# Recognizing a hydrophobic strand on excinuclease ABC subunit C

A surface that mixes hydrophobic side chains, exposed backbone and acidic groups poses a chemical problem: a partner must cover the greasy parts without stranding polar atoms away from water. Such a site lies on excinuclease ABC subunit C from Bacteroidota, and the partner here is an antibody Fv.

The target sequence, possibly one domain of the protein: MNYFYILFSENLNQYYVGHTSESLEERLRKHLSNHSGFTGKTKDWIVVYFEEFETKSLAYKRELEVKKWKSKVRIIKLIKSSAG

The starting design: VH: QVQLVQSGAEVKKPGSSVKVSCKASGYTSRRYFIEWVRQAPGQGLEWMGIILPIFGITDYNQRFKGRVTITADESTSTAYMELSSLRSEDTAVYYCARSKFPFFIPMDLWGQGTLVTVSS VL: DIVMTQTPLSLSVTPGQPASISCRSSQSILDIDTLISLHWYLQKPGQSPQLLIYEVSNRFSGVPDRFSGSGSGTDFTLKISRVEAEDVGVYYCMQRSPYRSTFGQGTKLEIK

The predicted pose of the binder on its target:
Amino acid sequence: MNYFYILFSENLNQYYVGHTSESLEERLRKHLSNHSGFTGKTKDWIVVYFEEFETKSLAYKRELEVKKWKSKVRIIKLIKSSAG
Amino acid sequence: QVQLVQSGAEVKKPGSSVKVSCKASGYTSRRYFIEWVRQAPGQGLEWMGIILPIFGITDYNQRFKGRVTITADESTSTAYMELSSLRSEDTAVYYCARSKFPFFIPMDLWGQGTLVTVSS
Amino acid sequence: DIVMTQTPLSLSVTPGQPASISCRSSQSILDIDTLISLHWYLQKPGQSPQLLIYEVSNRFSGVPDRFSGSGSGTDFTLKISRVEAEDVGVYYCMQRSPYRSTFGQGTKLEIK
């Protein structure tokens, strides 16, 4: 199973958008251990959203779509819609 | 339609362990947490821990000092809470609760509770 | 760790009169772009807790409109505009710090 996901850092007040074929726990662990990457700037990243996809290509396409928004407001609307 | 059904009451001796089950029915979404909350007689609610079963993400109340372990079996839609090294102070009703992911409407569905009595 | 402090711990109200319960946190509650993770629960005698208010002010499905919530920062309030006999029980505020929850001590509401 493949995932599109969004992380949030309260320390940075920032979102990170990505995709993975791994579990989000394992993927988050890798983000927190990577000191040179964007997510390596802090240790308080949390998963705030995800979608499941049958292929990695579909999850990546979703990531690119959301990155093109360049909008916190649209990201928040997406996260809120999942809460119902 | 959606229910959380917990395993039955248990009587335990100090130093033993207890494992309480919480079976979800009526679920089709994998976007949920299961949380555990206990209530000692005449006392308030005490949060114990949480699991997001799809990824095995867990977190725990530090006051249990590693005595609590929360697991889940996605194939049976069942979560488990195991509390080890039981003390008389652990006598309580143990609840499981469902929270919808990502966490903005938490614990909107509760199990019936499981009384665990710890006595020598 | 965040400590949630409720006042009063016990409240006795004449039917039809308003009630107000305060909840104060030891530090700022998680706020994801105005999604403030502060919630209210009611536990009626002999029952499991039930969600009343989520994200400060949103009534959960089936909750009467006499219940309302407000607040920001570290100070939050639950109000009941007209208390009814069915409202008896213990009220808890709860904060959620993404994967960790903390309840207040509870406020017991009784009918005079």
């Amino acid at each position: 199973m493949n995932y599109f996901y969004i992380l949030f850092s309260e320390n940075l007040n920032q979102y990170y958008v990505g995709h993975t074929s791994e579990s989000l726990e394992e993927r988050l662990r890798k983000h927190l251990s990577n000191h040179s990457g964007f997510t390596g700037k802090t240790k308080d990243w949390i998963v705030v959203y995800f979608e499941e996809f049958e292929t990695k290509s579909l999850a990546y396409k979703r990531e690119l779509e959301v990155k093109k928004w360049k909008s916190k407001v649209r990201i928040i609307k997406l996260i809120k819609s999942s809460a119902g | 339609q959606v229910q959380l059904v917990q395993s039955g009451a248990e009587v335990k001796k100090p130093g033993s362990s207890v494992k309480v089950s919480c079976k979800a029915s009526g679920y089709t979404s994998r976007r949920y947490f299961i949380e555990w909350v206990r209530q000692a007689p005449g006392q308030g609610l005490e949060w114990m821990g949480i699991i997001l079963p799809i990824f095995g993400i867990t977190d725990y109340n530090q006051r249990f000092k590693g005595r609590v372990t929360i697991t889940a079996d996605e194939s049976t839609s069942t979560a488990y809470m195991e509390l080890s090294s039981l003390r008389s102070e652990d006598t309580a009703v143990y609840y499981c609760a469902r929270s919808k992911f990502p966490f903005f409407i938490p614990m909107d569905l509760w199990g019936q509770g499981t009384l665990v009595t710890v006595s020598s | 760790d965040i400590v949630m402090t409720q006042t009063p711990l016990s409240l006795s109200v004449t039917p039809g009169q308003p009630a107000s319960i305060s909840c104060r946190s030891s530090q700022s509650i998680l706020d994801i772009d105005t999604l403030i993770s502060l919630h209210w629960y009611l536990q009626k005698p002999g029952q499991s807790p039930q969600l009343l208010i989520y994200e400060v002010s949103n009534r959960f499905s089936g909750v009467p409109d006499r219940f309302s919530g407000s607040g920001s920062g570290t100070d939050f309030t639950l109000k009941i505009s007209r208390v009814e006999a069915e409202d008896v029980g213990v009220y808890y505020c709860m904060q959620r710090s993404p994967y960790r929850s903390t309840f207040g001590q509870g406020t017991k509401l009784e009918i005079k």

All structures and outcomes here are computed predictions, and none is a laboratory measurement. Numbering runs sequentially along each chain. Binder residues carry the label VH or VL, and unlabelled residues belong to the target.

Initially, the third VH loop lies along the target strand from Ile46 to Phe50, the other VH loops gather around Phe50, and the first VL loop reaches Phe8, Glu10 and the helix bearing Ile76. This design is the first running best.

## Step 1: VH R31N

Relative to the running best, VH R31N makes the Fv a poorer predicted binder. VH Arg31, in the first loop, rests against Phe50 and hydrogen-bonds to its backbone. Asparagine may be too short to do likewise, but the variant cannot be placed reliably. Arginine stays.

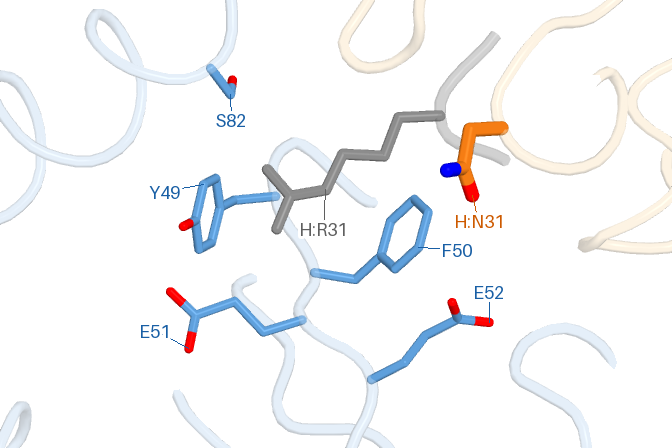
VH R31N, with the old side chain gray, the new one orange, and target residues including Tyr49, Phe50 and Glu52 blue. Only one of the repeated predictions is pictured each time, with dashes for its possible hydrogen bonds; the text goes by what most predictions agree on, which may be fewer bonds.

## Step 2: VH F55M and VL Y99L

For VH F55M with VL Y99L, the result is a large loss in predicted binding. VH Phe55, in the second loop, nestles among Tyr3, Ser23, Leu24 and Phe50. VL Tyr99, in its chain's third loop, touches Ile46 and hydrogen-bonds to the Val47 backbone. Both rings go at once and no dependable arrangement emerges, so the cost cannot be divided. The pair is dropped.

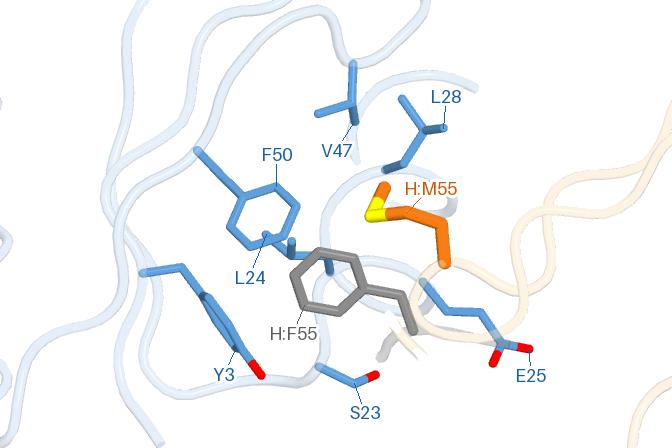
VH F55M among target Tyr3, Leu24 and Phe50.

## Step 3: VH R31K

Predicted binding with VH R31K improves. Lysine preserves both the packing against Phe50 and the bond to its backbone, while neighbouring VH Arg30 loses its packing against Glu52. Taken with the asparagine result, this suggests that a long, positive side chain suits the position, although the contacts do not explain lysine's advantage over arginine. The swap enters the running best.

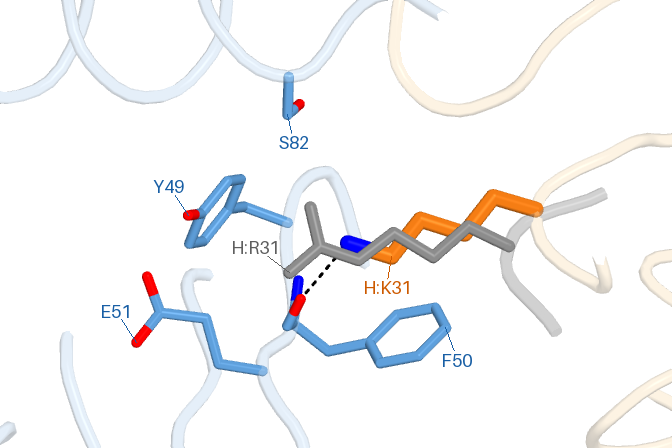
VH R31K beside target Tyr49, Phe50 and Glu51.

## Step 4: VH P102L and F103L

Together, VH P102L and F103L make the Fv a much poorer predicted binder. In the running best's third loop, VH Pro102 lies against Val48 and Ile79, while VH Phe103 has no consistent partner. The leucines only graze Val48 and Ile46, respectively. Hydrophobicity alone seems insufficient here, perhaps because loop shape matters. Neither swap is kept.

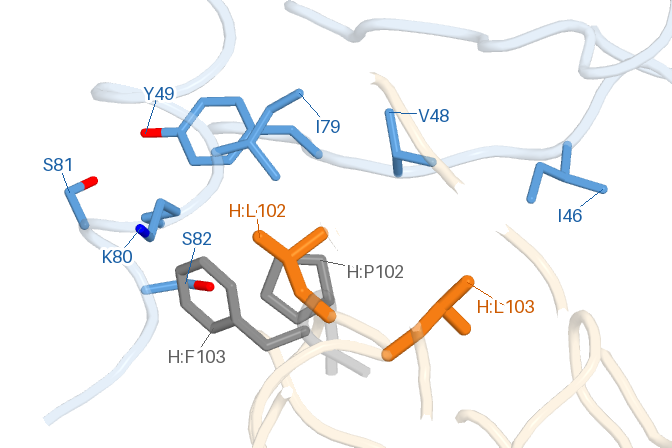
VH P102L and F103L near target Ile46, Val48 and Ile79.

## Step 5: VH F101Y

The VH F101Y variant shows a loss in predicted binding. VH Phe101 spans the strand from Val47 through Phe50, and tyrosine keeps all of this contact except Val47. Its hydroxyl may be awkward to accommodate, since burying a polar group without a partner is costly. Phenylalanine remains.

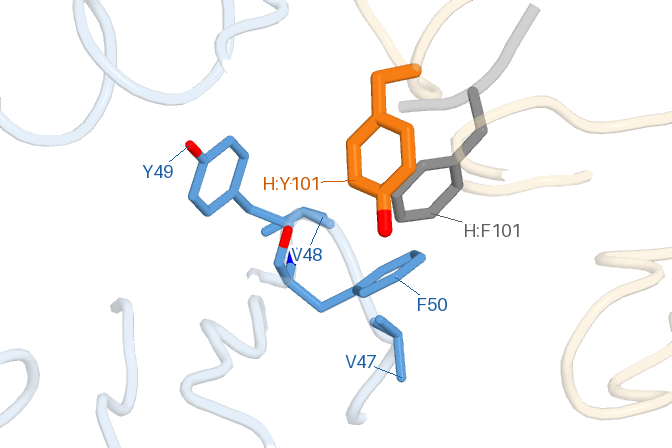
VH F101Y along target Val47 to Phe50.

## Step 6: VL Y99M

Predicted binding with VL Y99M holds. Methionine still touches Ile46 but gives up tyrosine's hydrogen bond to the Val47 backbone. That bond appears dispensable when a suitable nonpolar side chain covers Ile46. The running best is unchanged.

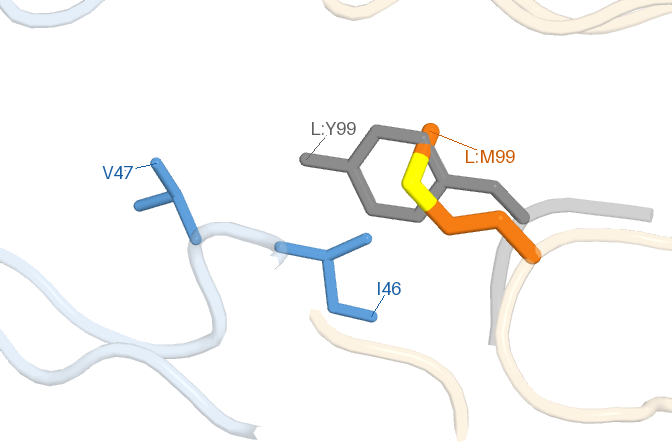
VL Y99M beside target Ile46 and Val47.

## Step 7: VH K31W and F55V

Relative to the running best, VH K31W with F55V gives a far poorer predicted binder. Tryptophan replaces the flexible lysine that bonds to the Phe50 backbone, and small, branched valine replaces the ring lying against Tyr3, Leu24 and Phe50. Either could spoil the fit, but the variant's placement is too uncertain to tell. Both are discarded.

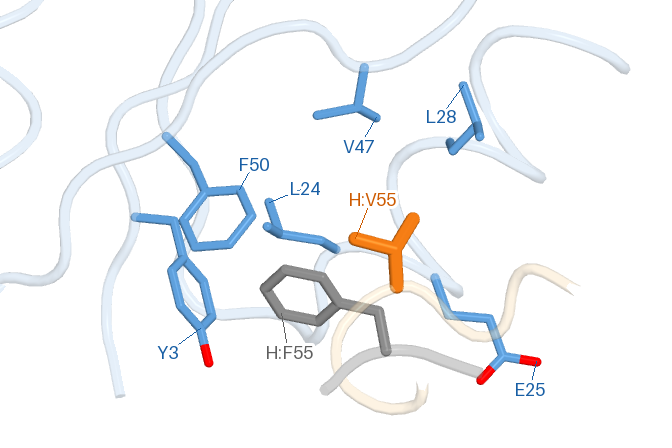
VH F55V near target Tyr3, Leu24 and Phe50.

## Step 8: VH I54V and F103R

For VH I54V with F103R, the result is a large loss in computed binding. VH Ile54 touches Phe50, whereas VH Phe103 lacks a stable contact. Valine trims the former, and arginine adds charge to a largely hydrophobic loop. No trustworthy complex is available to separate these effects, and the pair is set aside.

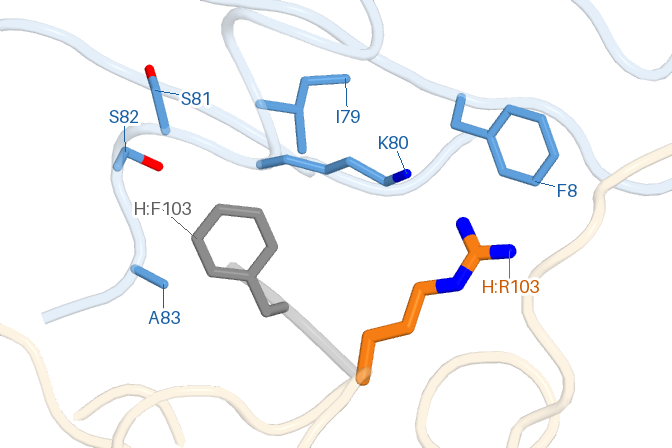
VH F103R, with the variant laid onto the earlier design's pose, near target Phe8, Ile79 and Lys80.

## Step 9: VH I54L and F101Y

Predicted binding with VH I54L and F101Y worsens sharply. VH Leu54 retains Phe50 and adds a main-chain hydrogen bond with Glu25. VH Tyr101, however, meets Tyr49 and Ser82, giving up Val47, Val48 and Phe50. VH Lys31 also loses its bond to Phe50, and VH Ile57 its contact with Glu25. The new bond apparently cannot repay these losses, and the running best stands.

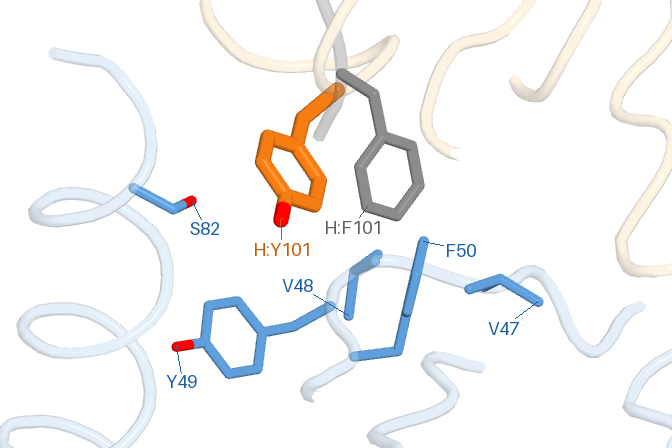
VH F101Y with target Val47 to Phe50 and Ser82.

## Step 10: VH F55Y

VH F55Y alone makes the Fv a much poorer predicted binder. The swap merely adds a hydroxyl to the ring seated against Tyr3, Leu24 and Phe50, yet the variant finds no convincing position on the target. This hydrophobic cluster plausibly has little room for a polar tip. Phenylalanine is retained.

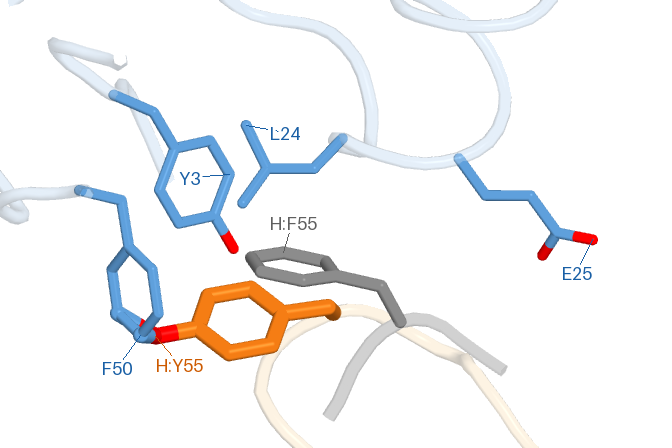
VH F55Y among target Tyr3, Leu24, Glu25 and Phe50.

## Step 11: VH P102V and VL P98I

For VH P102V with VL P98I, the predicted result is parity with the running best. VH Val102 trades proline's contacts with Val48 and Ile79 for Lys80 and Ala83. VL Ile98, in the third VL loop, keeps Ile46 and adds Phe8. Neither proline seems essential, but the redistributed packing offers no evident benefit and the swaps are not adopted.

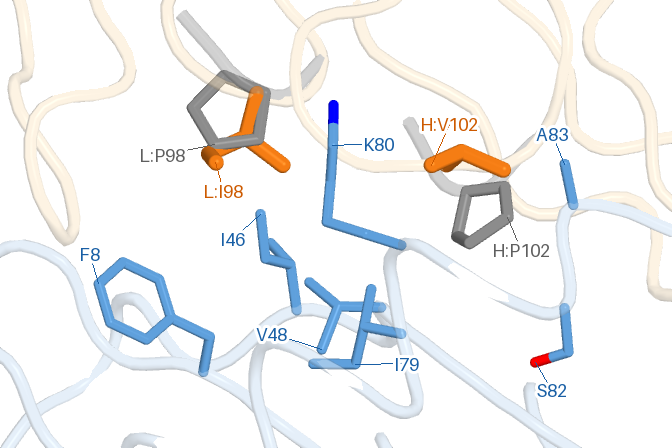
VH P102V and VL P98I with target Phe8, Ile46, Val48 and Lys80.

## Step 12: VH P102G and VL P98G

Predicted binding with VH P102G and VL P98G improves. Direct packing actually thins: VH Gly102 only brushes Val48 and Ile79, and VL Gly98 only skims Ile46 and Glu10. Elsewhere, VH Ile57 gains Leu28 and VH Phe103 gains Tyr15. Glycine permits backbone angles that proline forbids, so the loops may settle more comfortably. Both swaps are carried forward, with their separate contributions unknown.

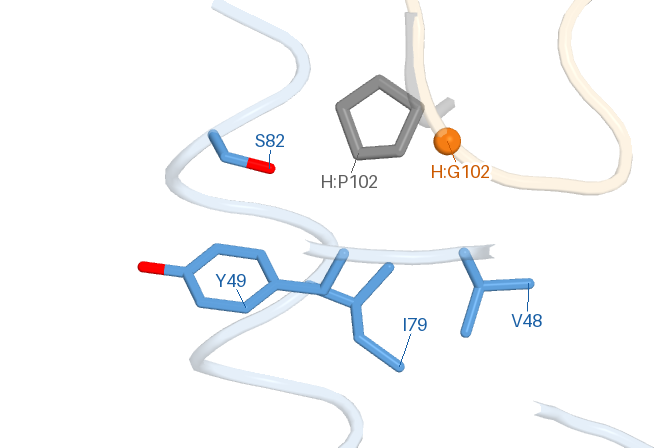
VH P102G near target Val48, Tyr49 and Ile79.

## Step 13: VH F55I and VL D33T

Relative to the running best, VH F55I with VL D33T yields a poorer predicted binder. VH Ile55 keeps Leu24 and Phe50 but misses Tyr3, and VL Thr33, in the first VL loop, meets Lys72 where aspartate meets Ile76. The whole Fv shifts: among other changes, VH Phe103 leaves Tyr15 and Ile79 while VH Phe104 gains Lys80. Either swap could drive this movement, and neither is kept.

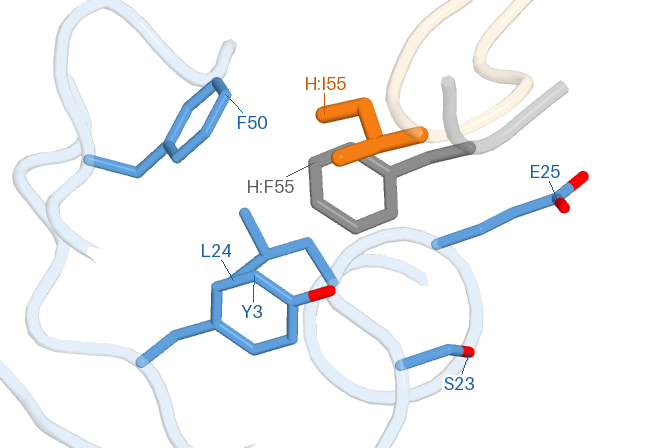
VH F55I beside target Tyr3, Leu24 and Phe50.

## Step 14: VL L30V

The VL L30V variant comes out level with the running best in predicted binding. Leucine and the shorter valine both lean on Glu10, suggesting that this first-loop contact does not need leucine's full reach. Leucine stays.

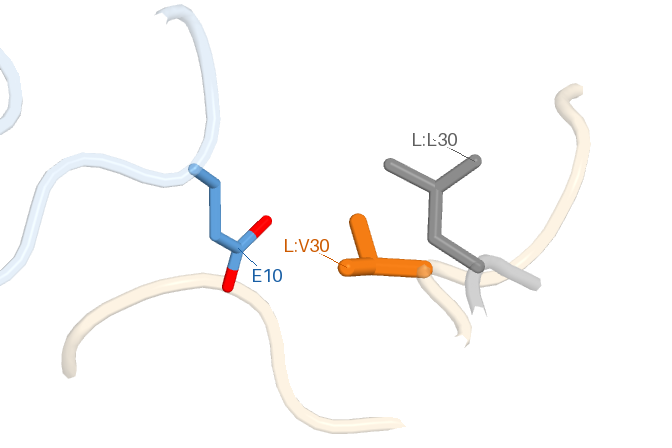
VL L30V next to target Glu10.

## Step 15: VL G98Q and Y99R

Predicted binding with VL G98Q and Y99R worsens. VL Gln98 turns a glancing approach to Glu10 into packing and a hydrogen bond involving backbone. VL Arg99 keeps Ile46 but loses the bond to Val47. Methionine loses that bond without penalty, so arginine's charge or the loss of glycine's flexibility is a likelier cause. The pair is dropped.

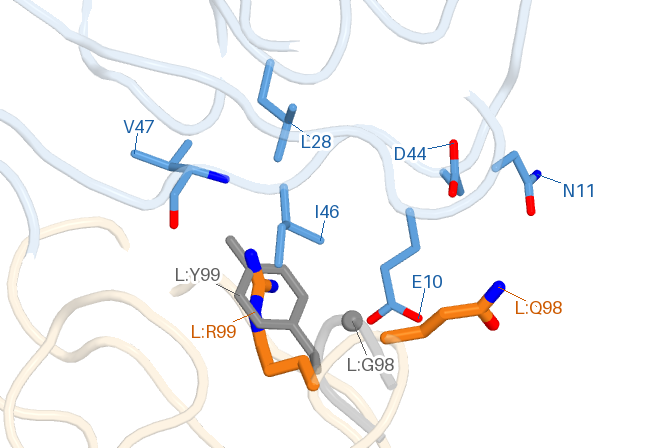
VL G98Q and Y99R near target Glu10, Ile46 and Val47.

## Step 16: VL L30I

VL L30I makes the Fv an equivalent predicted binder. Isoleucine rests against Glu10 as leucine does, and together with valine it suggests that branching matters little here. The running best keeps leucine.

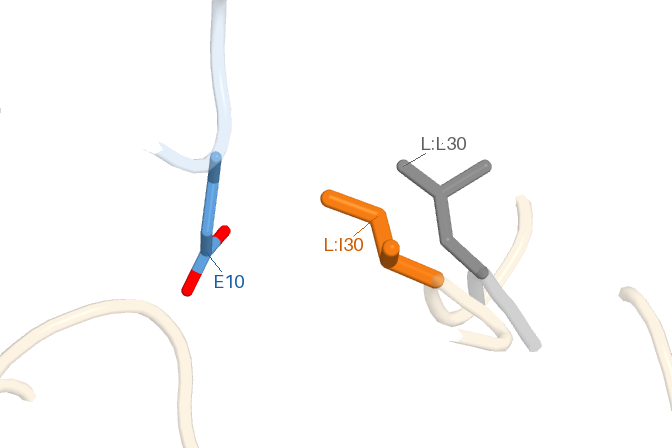
VL L30I next to target Glu10.

## Step 17: VH F104Y

For VH F104Y, the computed result is parity. VH Phe104, in the third loop, makes only faint contact with Phe8 and Glu10, whereas tyrosine presses against Glu10 and hydrogen-bonds to it. The bond may simply replace those both groups would make with water. The swap is not retained.

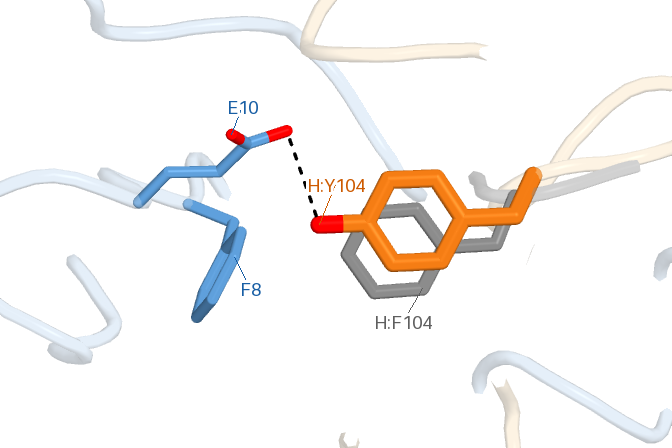
VH F104Y beside target Phe8 and Glu10.

## Step 18: VH I54V and F101I

Predicted binding with VH I54V and F101I improves. VH Val54 still touches Phe50, and VH Ile101 covers Val48 through Phe50 while VH Leu52 takes over Val47. VH Lys31 gains Tyr49, and VH Gly102 forms a main-chain hydrogen bond with Val48. In exchange, VH Ile57 leaves Leu28, and VH Phe103 leaves Tyr15 and Val48. Smaller side chains may let the loop backbone approach the strand, though neither swap is tested alone. Both enter the running best.

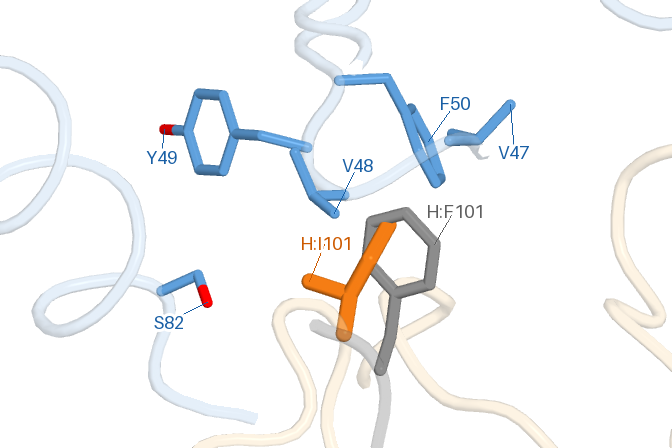
VH F101I along target Val47 to Phe50.

## The resulting design

The best design overall combines VH R31K, I54V, F101I and P102G with VL P98G. Its predicted binding is far better than the start's, and its interface is modelled with confidence.

Its sequence: VH: QVQLVQSGAEVKKPGSSVKVSCKASGYTSRKYFIEWVRQAPGQGLEWMGIILPVFGITDYNQRFKGRVTITADESTSTAYMELSSLRSEDTAVYYCARSKIGFFIPMDLWGQGTLVTVSS VL: DIVMTQTPLSLSVTPGQPASISCRSSQSILDIDTLISLHWYLQKPGQSPQLLIYEVSNRFSGVPDRFSGSGSGTDFTLKISRVEAEDVGVYYCMQRSGYRSTFGQGTKLEIK

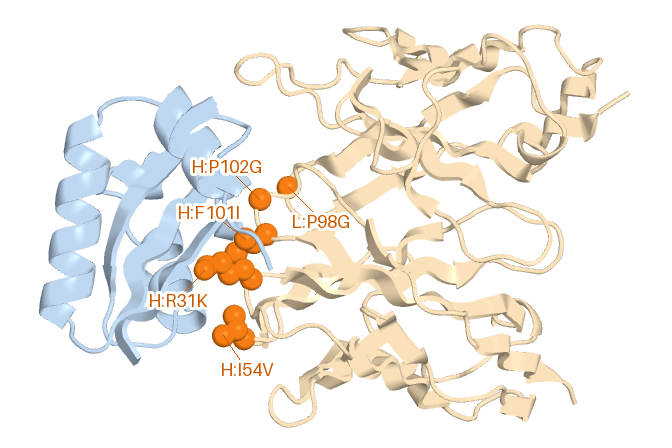
The whole final complex, with the target pale blue, the binder pale orange and side chains that differ from the start as orange spheres.

## What this target wants from a binder

The predictions favor nonpolar cover for the strand from Ile46 to Phe50 and the adjoining Tyr3 and Leu24. Phenylalanine is preferred at VH 55: every variant replacing it fares worse, although only tyrosine is tested alone. VH 101 suits a hydrophobic side chain without a hydroxyl, with isoleucine doing best in the company of VH Val54. Lysine is favored at VH 31, beside the salt bridge from VH Arg30 to Glu52.

Paired glycines are favored at VH 102 and VL 98, possibly because they free the loops to fit. In the final model, VH Phe103 covers Ile46 and VH Phe104 lies against the helix at Ile76, Ile79 and Lys80. There is latitude at VH 104 for tyrosine, at VL 99 for methionine, and at VL 30 for valine or isoleucine.

The predictions argue against hydroxyls at VH 55 and 101, asparagine at VH 31, and paired leucines at VH 102 and 103. Arginine at VH 103 or VL 99 is suspect, though each appears only alongside another swap. An added hydrogen bond does not by itself ensure a predicted gain, so the hydrophobic fit around Phe50 is the first thing to preserve.